Student: What are the target and the starting design?

Tutor: The target is a DUF4911 domain-containing protein from Bacteria, and the starting design is an antibody Fv with a heavy chain (HC) and a light chain (LC), each numbered sequentially from its first residue.

Target sequence: MSPSHEKGTAFESSVIAIPPARIAEFKAIIESYDNLATLRTEDPRRHHLRLYFASDQKDTVNQLIESLRERFEIRRLL

Starting design, HC then LC: VH: EVKLVESGGGLVQPGGSLKLSCATSGFAFRNHAMYWVRQNSEKRLEWVAFISASGSSTFYADIVKGRFTISRDNAKNTLYLQMSRLKSEDTAMYYCTRVKLQPIPDSKRFQLIEDWGQGTLVTVSA VL: DIQMTQTTSSLSASLGDRVTISCRASQDLLKWFNWYQQKPDGTVKLLIFYANSLESGVPSRFSGSGSGTDYSLTISNLEQEDIATYFCQQNYSFPWTFGGGTKLEIL

Folding the sequences together gives this model.
């Protein structure tokens, strides 16, 4: 099933890497806003995280990530 | 209109306990992280505790860790601070504060404390 | 923790003056820095966020500047209502910390 066939509200995801010491703070920031995004571990040994969000929240999520990018040394992987 | 109304302060002996409440209205409480900030007798502002919108993440200042518990009831739009083993150094005006995700230039979002309550006074004295 | 230093604890000025309040951080904040005003009755309000962005409803005579470790709040054309204590604050990392405050008095 292809994402191009979704109807109504769709989910998107990004995989990111953050220094391990900052993951708890980053998670708290993301979870500060109900229904914005959900954070899950993608690869616990590499400290890769997957960020899930609805398509209608994409701009807000991207704006938040850009604000945190340098501060948290965020690297977008997917 | 955003309102944050603290209550539950009072005079307590060292080693005692108090539970502070912050009744909120005028915004979707469940969508916002909240902070407790206190101002001591020397007028210094000290961050006390943070709780995420869902309540799933909490952080505490080192000086209160293990003694204070921040919690929220999103059905009642109320923030709480359970304080135990109180010390004279905990004497302060305790402010309930709302965290907001604010748009800023260059398509960015900025998390900040925007709204403050009027405070509730806690006095710890023998 | 990030230390926030306001070396001037008290400042006196006349109506109409221009004053500058300084704040130094113990590390680069990347402009994750804000100013708060506390009136004599204890009311606290956000003035400036993101170092130099003015909060809605704050008079344009207030302005913020700075980057890195050094930040300033400037109040032009002082008015009686500006009697307050001004606190800097960093929201770069938990725990979010405040400066010691600068109390402004008008002669």
């Amino acid at each position: 099933m292809s994402p191009s066939h979704e109807k109504g509200t769709a989910f998107e995801s990004s995989v990111i890497a953050i220094p391990p010491a900052r993951i708890a703070e980053f998670k708290a920031i993301i979870e500060s806003y109900d229904n914005l995004a959900t954070l899950r571990t993608e690869d616990p040994r590499r400290h890769h995280l997957r960020l899930y969000f609805a398509s209608d929240q994409k701009d807000t999520v991207n704006q938040l990530i850009e604000s945190l990018r340098e501060r948290f040394e965020i690297r977008r992987l997917l | 209109e955003v309102k944050l109304v603290e209550s539950g302060g009072g005079l307590v002996q060292p080693g005692g306990s108090l539970k502070l409440s912050c009744a909120t209205s005028g915004f979707a409480f469940r969508n916002h992280a909240m902070y407790w900030v206190r101002q001591n007798s020397e007028k210094r502002l000290e961050w006390v505790a943070f709780i995420s919108a869902s309540g799933s993440s909490t952080f505490y200042a080192d000086i209160v860790k293990g003694r204070f518990t921040i919690s929220r009831d999103n059905a009642k739009n109320t923030l709480y601070l359970q304080m135990s083993r109180l010390k004279s150094e905990d004497t302060a005006m305790y402010y309930c504060t709302r965290v907001k995700l604010q748009p800023i230039p260059d398509s960015k979002r900025f998390q900040l404390i925007e709204d403050w309550g009027q405070g509730t006074l806690v006095t710890v004295s023998a | 923790d990030i230390q926030m230093t306001q070396t001037t604890s008290s400042l006196s000025a006349s109506l109409g003056d221009r004053v500058t309040i300084s704040c130094r951080a113990s590390q680069d904040l990347l402009k994750w820095f804000n100013w708060y005003q506390q009136k004599p009755d204890g009311t606290v309000k956000l003035l400036i966020f993101y170092a130099n962005s003015l909060e809605s409803g704050v008079p344009s005579r207030f302005s913020g500047s700075g980057s890195g470790t050094d930040y300033s709040l400037t109040i032009s054309n002082l008015e009686q209502e500006d009697i307050a204590t001004y606190f800097c604050q960093q929201n770069y990392s938990f725990p979010w910390t405040f400066g010691g405050g600068t109390k402004l008095e008008i002669l």

Structures and outcomes alike are computed, not measured: each mutation's effect comes from comparing the interface scores that a structure prediction model gives.

Student: The first mutant has three mutations: S to G at position 56 in CDR-H2 of HC, R to M at position 109 in CDR-H3 of HC, and Y to F at position 92 in CDR-L3 of LC. What happens?

Tutor: The modelled interaction gets stronger, and this mutant becomes the working design. The contacts don't readily explain why. HC S56 hydrogen-bonds to target E31, and G56 has no side chain to do so. HC R109 hydrogen-bonds to target Q63 and lies against Q63 and L64; M109 keeps only its backbone bond to S67. The one visible gain is at LC F92, which still lies against target R71 and whose backbone now bonds to R22 as well as R71. The three mutations come together, so none can take the credit.

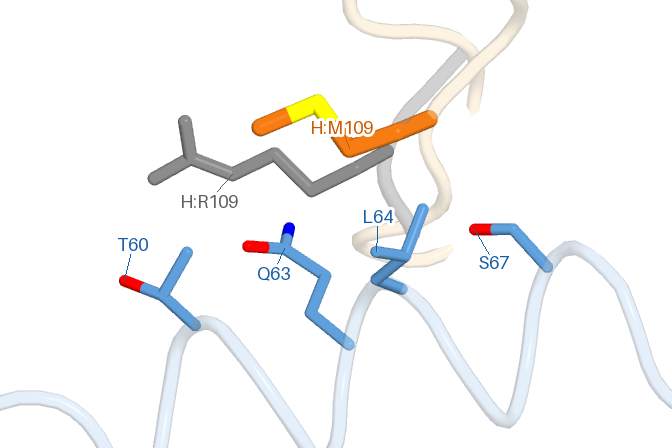
HC R to M at position 109, near target residues T60, Q63, L64 and S67; the old side chain is gray, the new one orange and the target blue. Dashes in these pictures mark polar contacts in a single prediction; the text counts only contacts that most of the models share.

Student: Now S to G at position 107 in CDR-H3 of HC, together with F back to Y at position 92 of LC. How does that compare?

Tutor: It makes the modelled interaction weaker, so the working design stays as it is. HC S107 rests on target Q63 and bonds to it through its backbone; G107 loses that bond and only grazes Q63. LC Y92 still sits against target R71, but its backbone no longer bonds to R22. Both changes remove contacts, which fits the result, though the pair can't be separated.

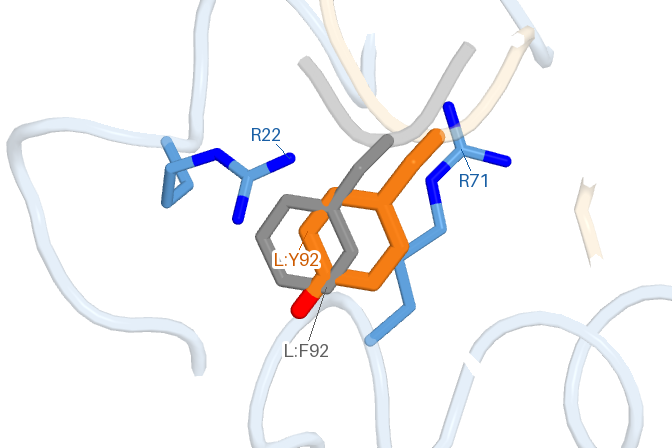
LC F to Y at position 92, with target residues R22 and R71.

Student: What about two L to V mutations, at position 101 in CDR-H3 of HC and at position 30 in CDR-L1 of LC?

Tutor: The modelled interaction is essentially unchanged, and the working design is kept. HC V101 still touches target Y33, and LC V30 still touches target E70. Elsewhere, HC M109 gains contact with L64 while HC Q111 loses a hydrogen bond to S32. Valine is a slightly smaller apolar side chain than leucine, so it probably does much the same job at both places.

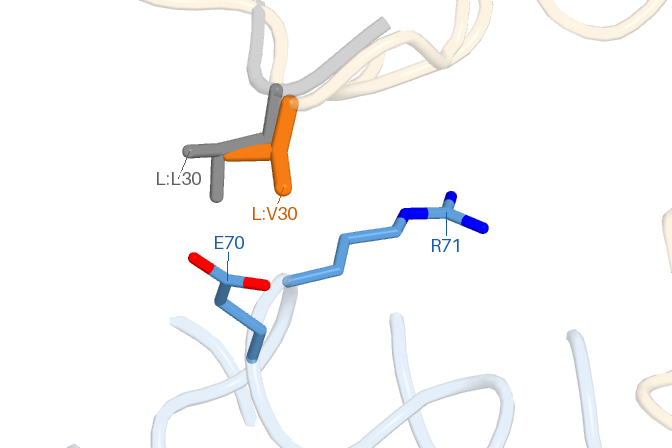
LC L to V at position 30, with target residues E70 and R71.

Student: Next, two prolines in HC: A to P at position 53 in CDR-H2 and L to P at position 101 in CDR-H3. Does the target accept them?

Tutor: Here the modelled interaction gets stronger, and the double mutant becomes the working design. HC position 53 shifts its contact from target S32 to E31, and position 101 shifts from Y33 to S32. The backbone of HC Q102 gains a hydrogen bond to Y33. Against that, HC S57 loses A28 and HC K108 loses S67. Gains and losses are mixed, so the contacts alone don't account for the improvement, and the two prolines can't be told apart.

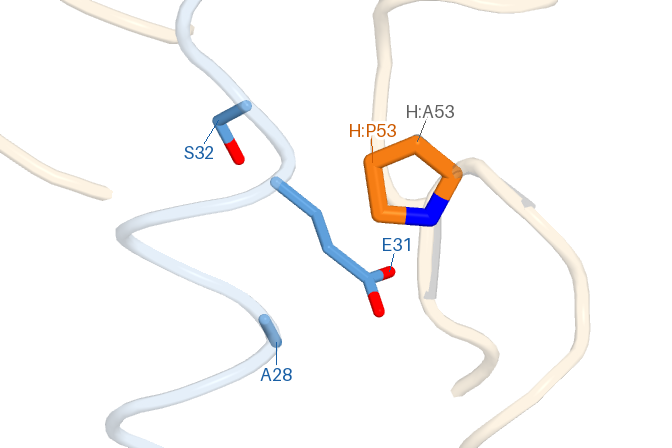
HC A to P at position 53, with the old binder laid onto the new pose, near target residues A28, E31 and S32.

Student: The next mutant has four mutations: F to N at position 50, P to R at position 53 and P to E at position 105, all in HC, plus L to F at position 30 of LC. What do they do?

Tutor: The modelled interaction becomes much weaker, and the working design stands. Before the change, HC F50 lies against target A28, HC P53 against E31 and LC L30 against E70, while HC P105 only brushes Q63. Afterwards the model can't place the mutant reliably on the target, so there are no new contacts worth reading. One suspect is N50, a polar side chain replacing an apolar one beside alanine, but four simultaneous mutations leave the blame open.

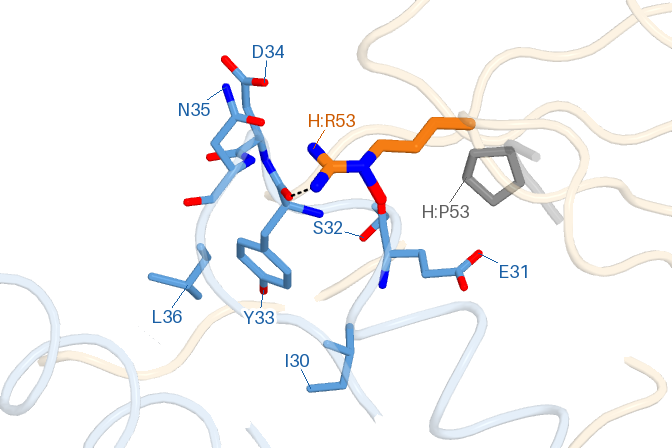
HC P to R at position 53, near target residues I30, E31, S32, Y33, D34, N35 and L36.

Student: Consider N to R at position 31 in CDR-H1 of HC, facing the target's acidic D34, along with F to L at position 92 of LC. Does the new charge pay off?

Tutor: No, the modelled interaction gets weaker, and the working design is unchanged. HC R31 does form a salt bridge with target D34, where N31 had only a light touch. LC L92 keeps the backbone bonds to R22 and R71 and the contact with R71, but HC P101 loses S32. Leucine is apolar without being aromatic, so the missing ring may matter beside R71. What is clear is that a new salt bridge doesn't guarantee a better prediction.

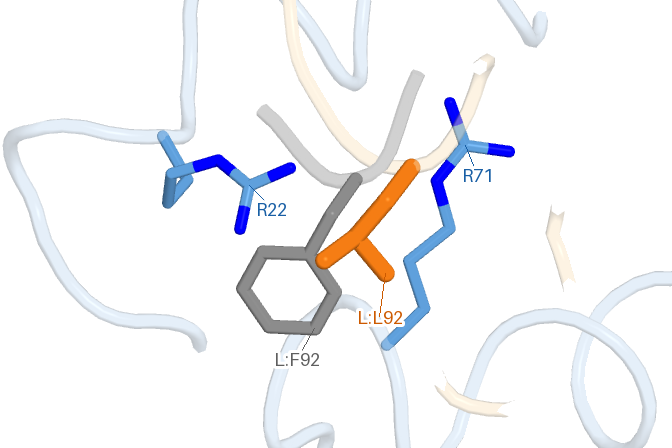
LC F to L at position 92, with target residues R22 and R71.

Student: Then S to N at position 52 in CDR-H2 of HC, with F to Y at position 92 of LC?

Tutor: This mutant is also predicted to bind less well, so it is not carried forward. HC N52 keeps the hydrogen bond that S52 makes to target E31. LC Y92 keeps the contacts of F92 and even adds a side-chain hydrogen bond to the backbone of R71. The visible losses are elsewhere: HC P53 leaves E31 and HC P101 leaves S32. Those losses may outweigh the extra bond, though the contacts don't show which mutation causes them.

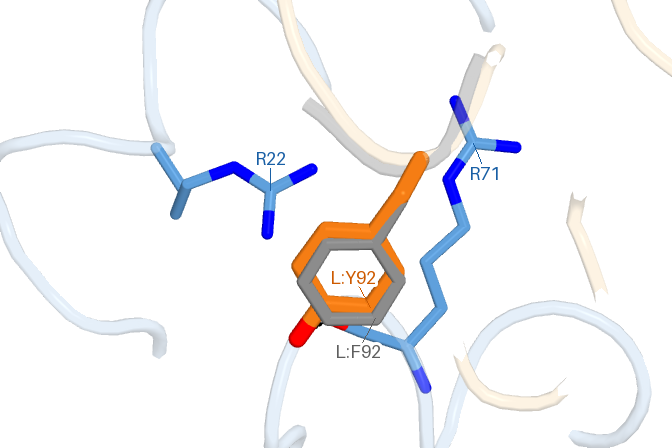
LC F to Y at position 92, with target residues R22 and R71.

Student: Now four together: S to Y at position 52 of HC, and in LC, W to D at position 32, F to H at position 92 and W to R at position 96. What is the effect?

Tutor: A large loss: the modelled interaction is much weaker, and the working design remains. In that design HC S52 hydrogen-bonds to target E31, LC W32 and F92 lie against R71, and LC W96 hydrogen-bonds to E25. The mutant has no dependable placement, so its own contacts can't be read. Tyrosine is far bulkier than serine, which may be part of the trouble at position 52, but nothing here isolates it.

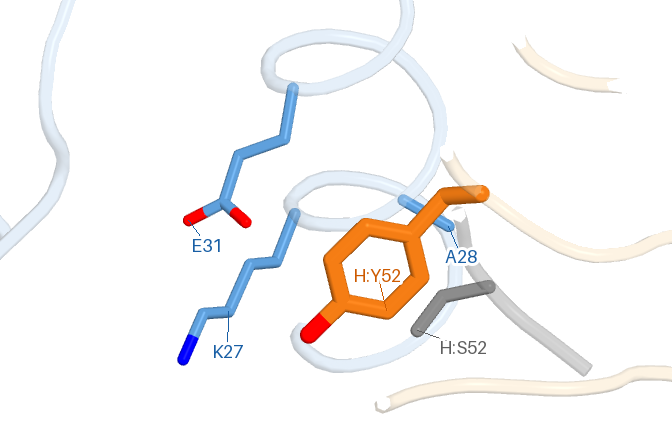
HC S to Y at position 52, near target residues K27, A28 and E31.

Student: What if two neighbours in CDR-L3 of LC change: F to T at position 92 and S to D at position 93?

Tutor: The modelled interaction again gets much weaker, and the working design is kept. LC F92 lies against target R71, with backbone bonds to R22 and R71, while LC S93 only skims R22 and E25. Once more the mutant isn't placed with confidence. Threonine is small and has no aromatic ring, so it probably can't cover R71 as phenylalanine does; the share due to D93 is unknown.

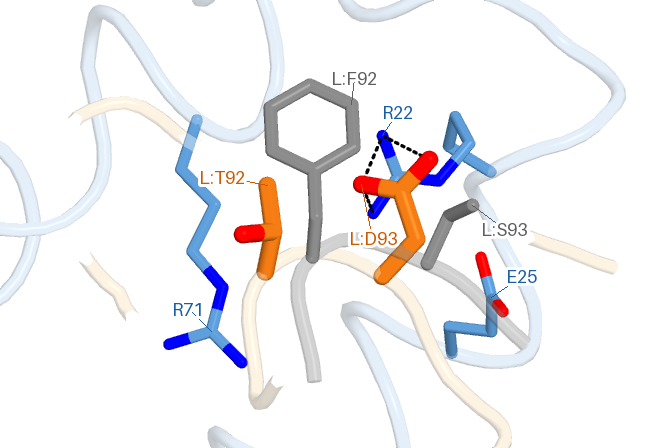
LC F to T at position 92 and S to D at position 93, near target residues R22, E25 and R71.

Student: Another set of four: in HC, S to T at position 52, T to I at position 58 and F to V at position 110; in LC, N to D at position 91. How does it fare?

Tutor: The modelled interaction gets stronger, and this mutant is the new working design. HC T52 keeps the hydrogen bond to target E31 and adds contact with A28 and E31. That makes sense, since threonine keeps serine's hydroxyl and is slightly larger. HC I58 has no lasting contact, like T58 before it. HC V110 gives up most of F110's contact with Y33, L64 and L68, while HC M109 picks up Y33 and Q63. LC D91 keeps its backbone bond to R71. HC S57 regains A28, but F50, P53 and P101 each lose a contact. The gain belongs to the set.

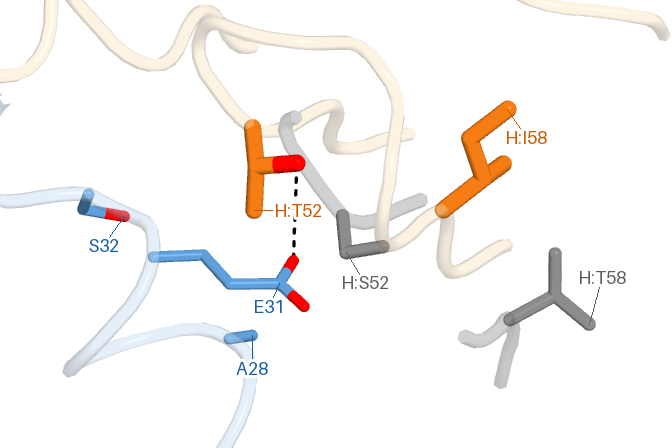
HC S to T at position 52 and T to I at position 58, near target residues A28, E31 and S32.

Student: Back in CDR-L3 of LC, F to N at position 92 and S to G at position 93. Which way does this go?

Tutor: It goes down: the modelled interaction gets weaker, and the working design doesn't change. LC N92 keeps its backbone bonds to target R22 and R71, but its side chain no longer lies against R71. LC G93 touches R22, E25 and R71 only lightly, much as S93 does. The likely reason is the loss of the large apolar ring over R71, since the backbone bonds survive.

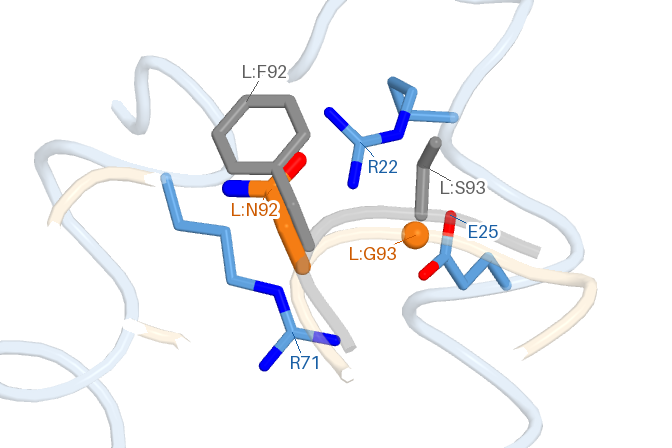
LC F to N at position 92 and S to G at position 93, near target residues R22, E25 and R71.

Student: Two HC mutations next: N to S at position 31 in CDR-H1 and Q to L at position 111 in CDR-H3. What changes?

Tutor: The modelled interaction gets stronger, and the working design now carries both. HC S31 stays against target D34 and adds a hydrogen bond to it. HC Q111 touches only Y33, whereas L111 reaches I29, S32 and Y33. An apolar leucine plausibly suits I29 and the ring of Y33 better than a polar glutamine. Both positions gain contacts, so the credit is shared.

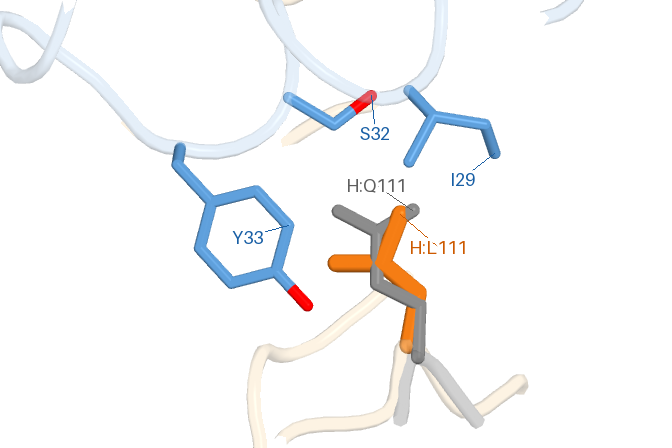
HC Q to L at position 111, with target residues I29, S32 and Y33.

Student: Now P to T at position 103, S to G at position 107 and E to S at position 114, all in CDR-H3 of HC, plus W to R at position 96 in CDR-L3 of LC. Two of these have appeared before, so what happens now?

Tutor: This time the modelled interaction gets stronger, and the mutant becomes the working design. LC R96 forms a salt bridge with target E25, where W96 makes only slight contact; opposite charges suit each other there, although target R71, also positive, is close by. HC G107 keeps its backbone bond to Q63 but loses the rest of its contact. HC T103 grazes Q63, S114 touches nothing, and K108 regains S67. Both S107G and W96R sit in earlier mutants that fall, so company and background matter.

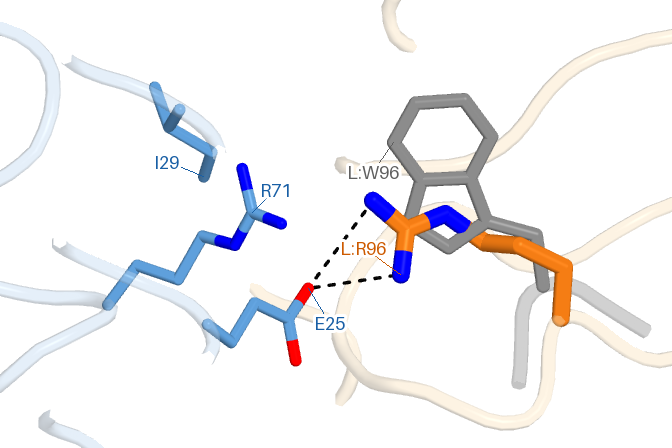
LC W to R at position 96, near target residues E25, I29 and R71.

Student: What about M to F at position 109 and L to A at position 111, both in CDR-H3 of HC?

Tutor: The modelled interaction gets much weaker, and the working design holds. HC F109 keeps every contact of M109: Y33, T60, Q63 and L64, plus the backbone bond to S67. HC A111 loses I29 and S32 and only just meets Y33. Alanine is probably too small to fill leucine's place, but the pair isn't separated, so F109 isn't cleared.

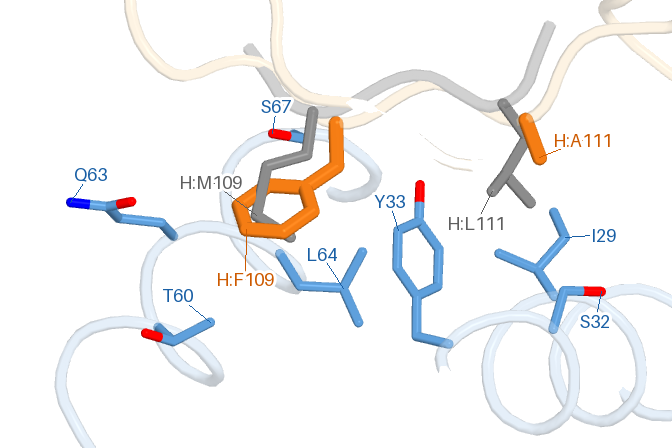
HC M to F at position 109 and L to A at position 111, near target residues I29, S32, Y33, T60, Q63, L64 and S67.

Student: Then four more: P to G at position 53 of HC, and in LC, W to K at position 32, F to Y at position 92 and F to I at position 94?

Tutor: The modelled interaction drops sharply, so none of the four is carried forward. HC G53 trades contact with target S32 for a backbone bond to E31. LC K32 loses L68 and stays beside R71, where two positive charges should repel. LC Y92 loses its backbone bonds to R22 and R71, and LC I94 loses its backbone bond to E25. The damage is spread across the light chain, and no single mutation can be blamed.

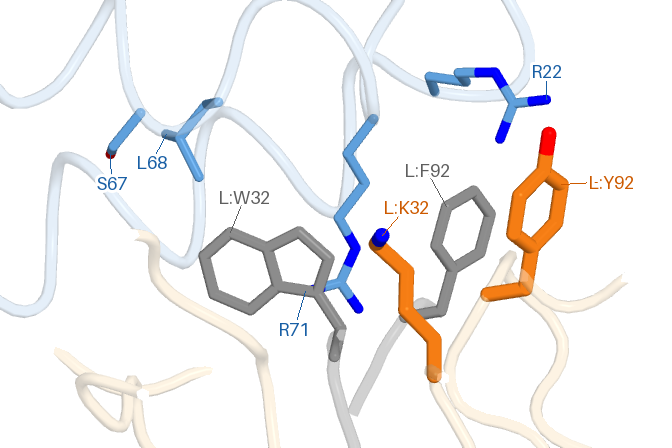
LC F to Y at position 92 and W to K at position 32, near target residues R22, S67, L68 and R71.

Student: How about F to M at position 50 in CDR-H2 of HC, with F to N at position 94 in CDR-L3 of LC?

Tutor: There is no real change in the modelled interaction, and the working design stays. HC M50 sits against target A28, which F50 only skims, and HC F59 gains contact with E25. LC N94 keeps both its contact with E25 and its backbone bond there. That bond doesn't depend directly on the side chain, which may be why the swap is tolerated.

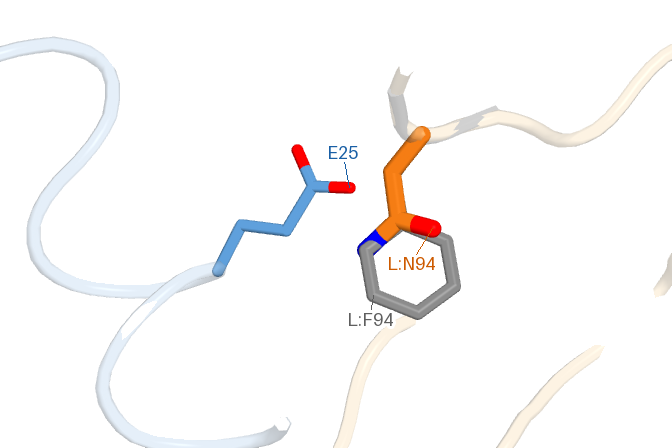
LC F to N at position 94, with target residue E25.

Student: And D to Y at position 91 with F to L at position 94, both in CDR-L3 of LC?

Tutor: The modelled interaction holds level, and the working design is kept. LC Y91 makes the same backbone bond to target R71 as D91, and LC L94 keeps F94's contact and backbone bond to E25. With the contacts preserved, a flat result is unsurprising.

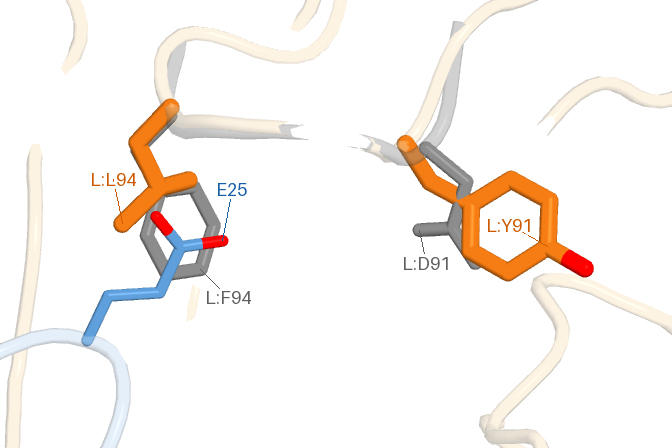
LC F to L at position 94 and D to Y at position 91, near target residue E25.

Student: Consider A to T at position 28 in CDR-H1 and K to R at position 100 in CDR-H3, both in HC. Do they matter?

Tutor: Hardly: the modelled interaction is about the same, and neither is adopted. Neither position has a lasting contact with the target before or after, and K to R keeps the positive charge.

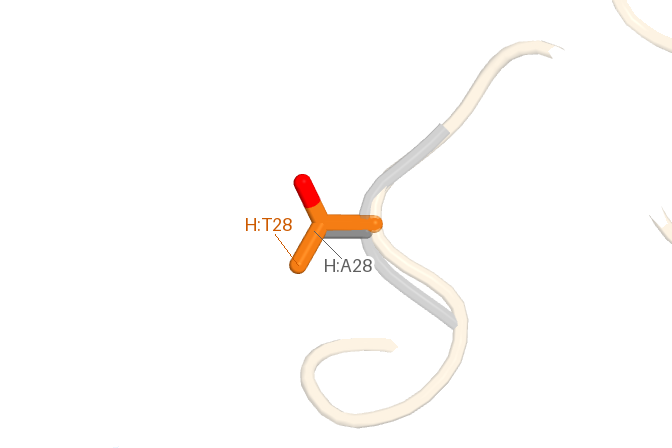
HC A to T at position 28, with no target residue close enough to be drawn.

Student: Which design is the overall best, then?

Tutor: It is the mutant that brings in T103, G107 and S114 in HC and R96 in LC, on top of the mutations kept before it. Its modelled interaction is far stronger than that of the starting design.

Best design, HC then LC: VH: EVKLVESGGGLVQPGGSLKLSCATSGFAFRSHAMYWVRQNSEKRLEWVAFITPSGGSIFYADIVKGRFTISRDNAKNTLYLQMSRLKSEDTAMYYCTRVKPQTIPDGKMVLLISDWGQGTLVTVSA VL: DIQMTQTTSSLSASLGDRVTISCRASQDLLKWFNWYQQKPDGTVKLLIFYANSLESGVPSRFSGSGSGTDYSLTISNLEQEDIATYFCQQDFSFPRTFGGGTKLEIL

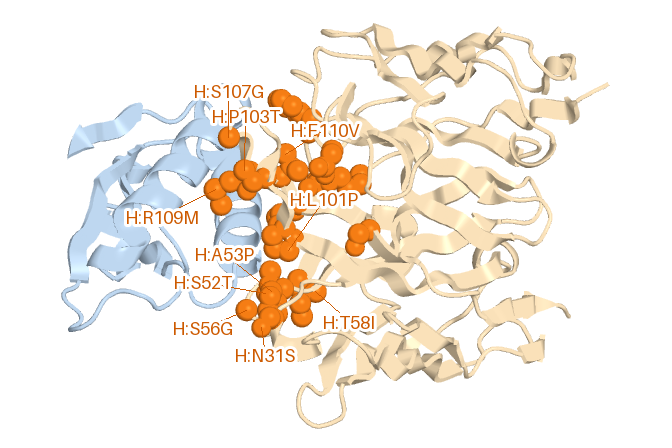
The whole final complex, with the target pale blue, the binder pale orange and the side chains that differ from the start as orange spheres.

Student: So what does this target want from a binder?

Tutor: The predictions favor an apolar HC patch around I29, Y33 and L64, and an LC that covers R71 while meeting E25. At HC 111, leucine fits the patch and alanine looks too small. At HC 109, methionine serves well; phenylalanine is in doubt, because it is tried only alongside that alanine.

Near E31, HC 52 favors a small hydroxyl side chain, threonine above all; asparagine and tyrosine both appear in weaker mutants. Proline at HC 53 is the safest choice, since arginine and glycine appear only in mutants that fall sharply. At HC 31, serine beside D34 is favored over arginine, despite arginine's salt bridge.

On LC, keep F92: Y, L, H, T and N all come with weaker predictions, though always with other mutations. Keep W32 too, as D and K appear only in large losses. Arginine at LC 96 can pair with E25, but only in the right company. LC 94 accepts F, L or N while its backbone bond to E25 remains.

Avoid judging a mutation by one new bond, and expect little from positions that never touch the target.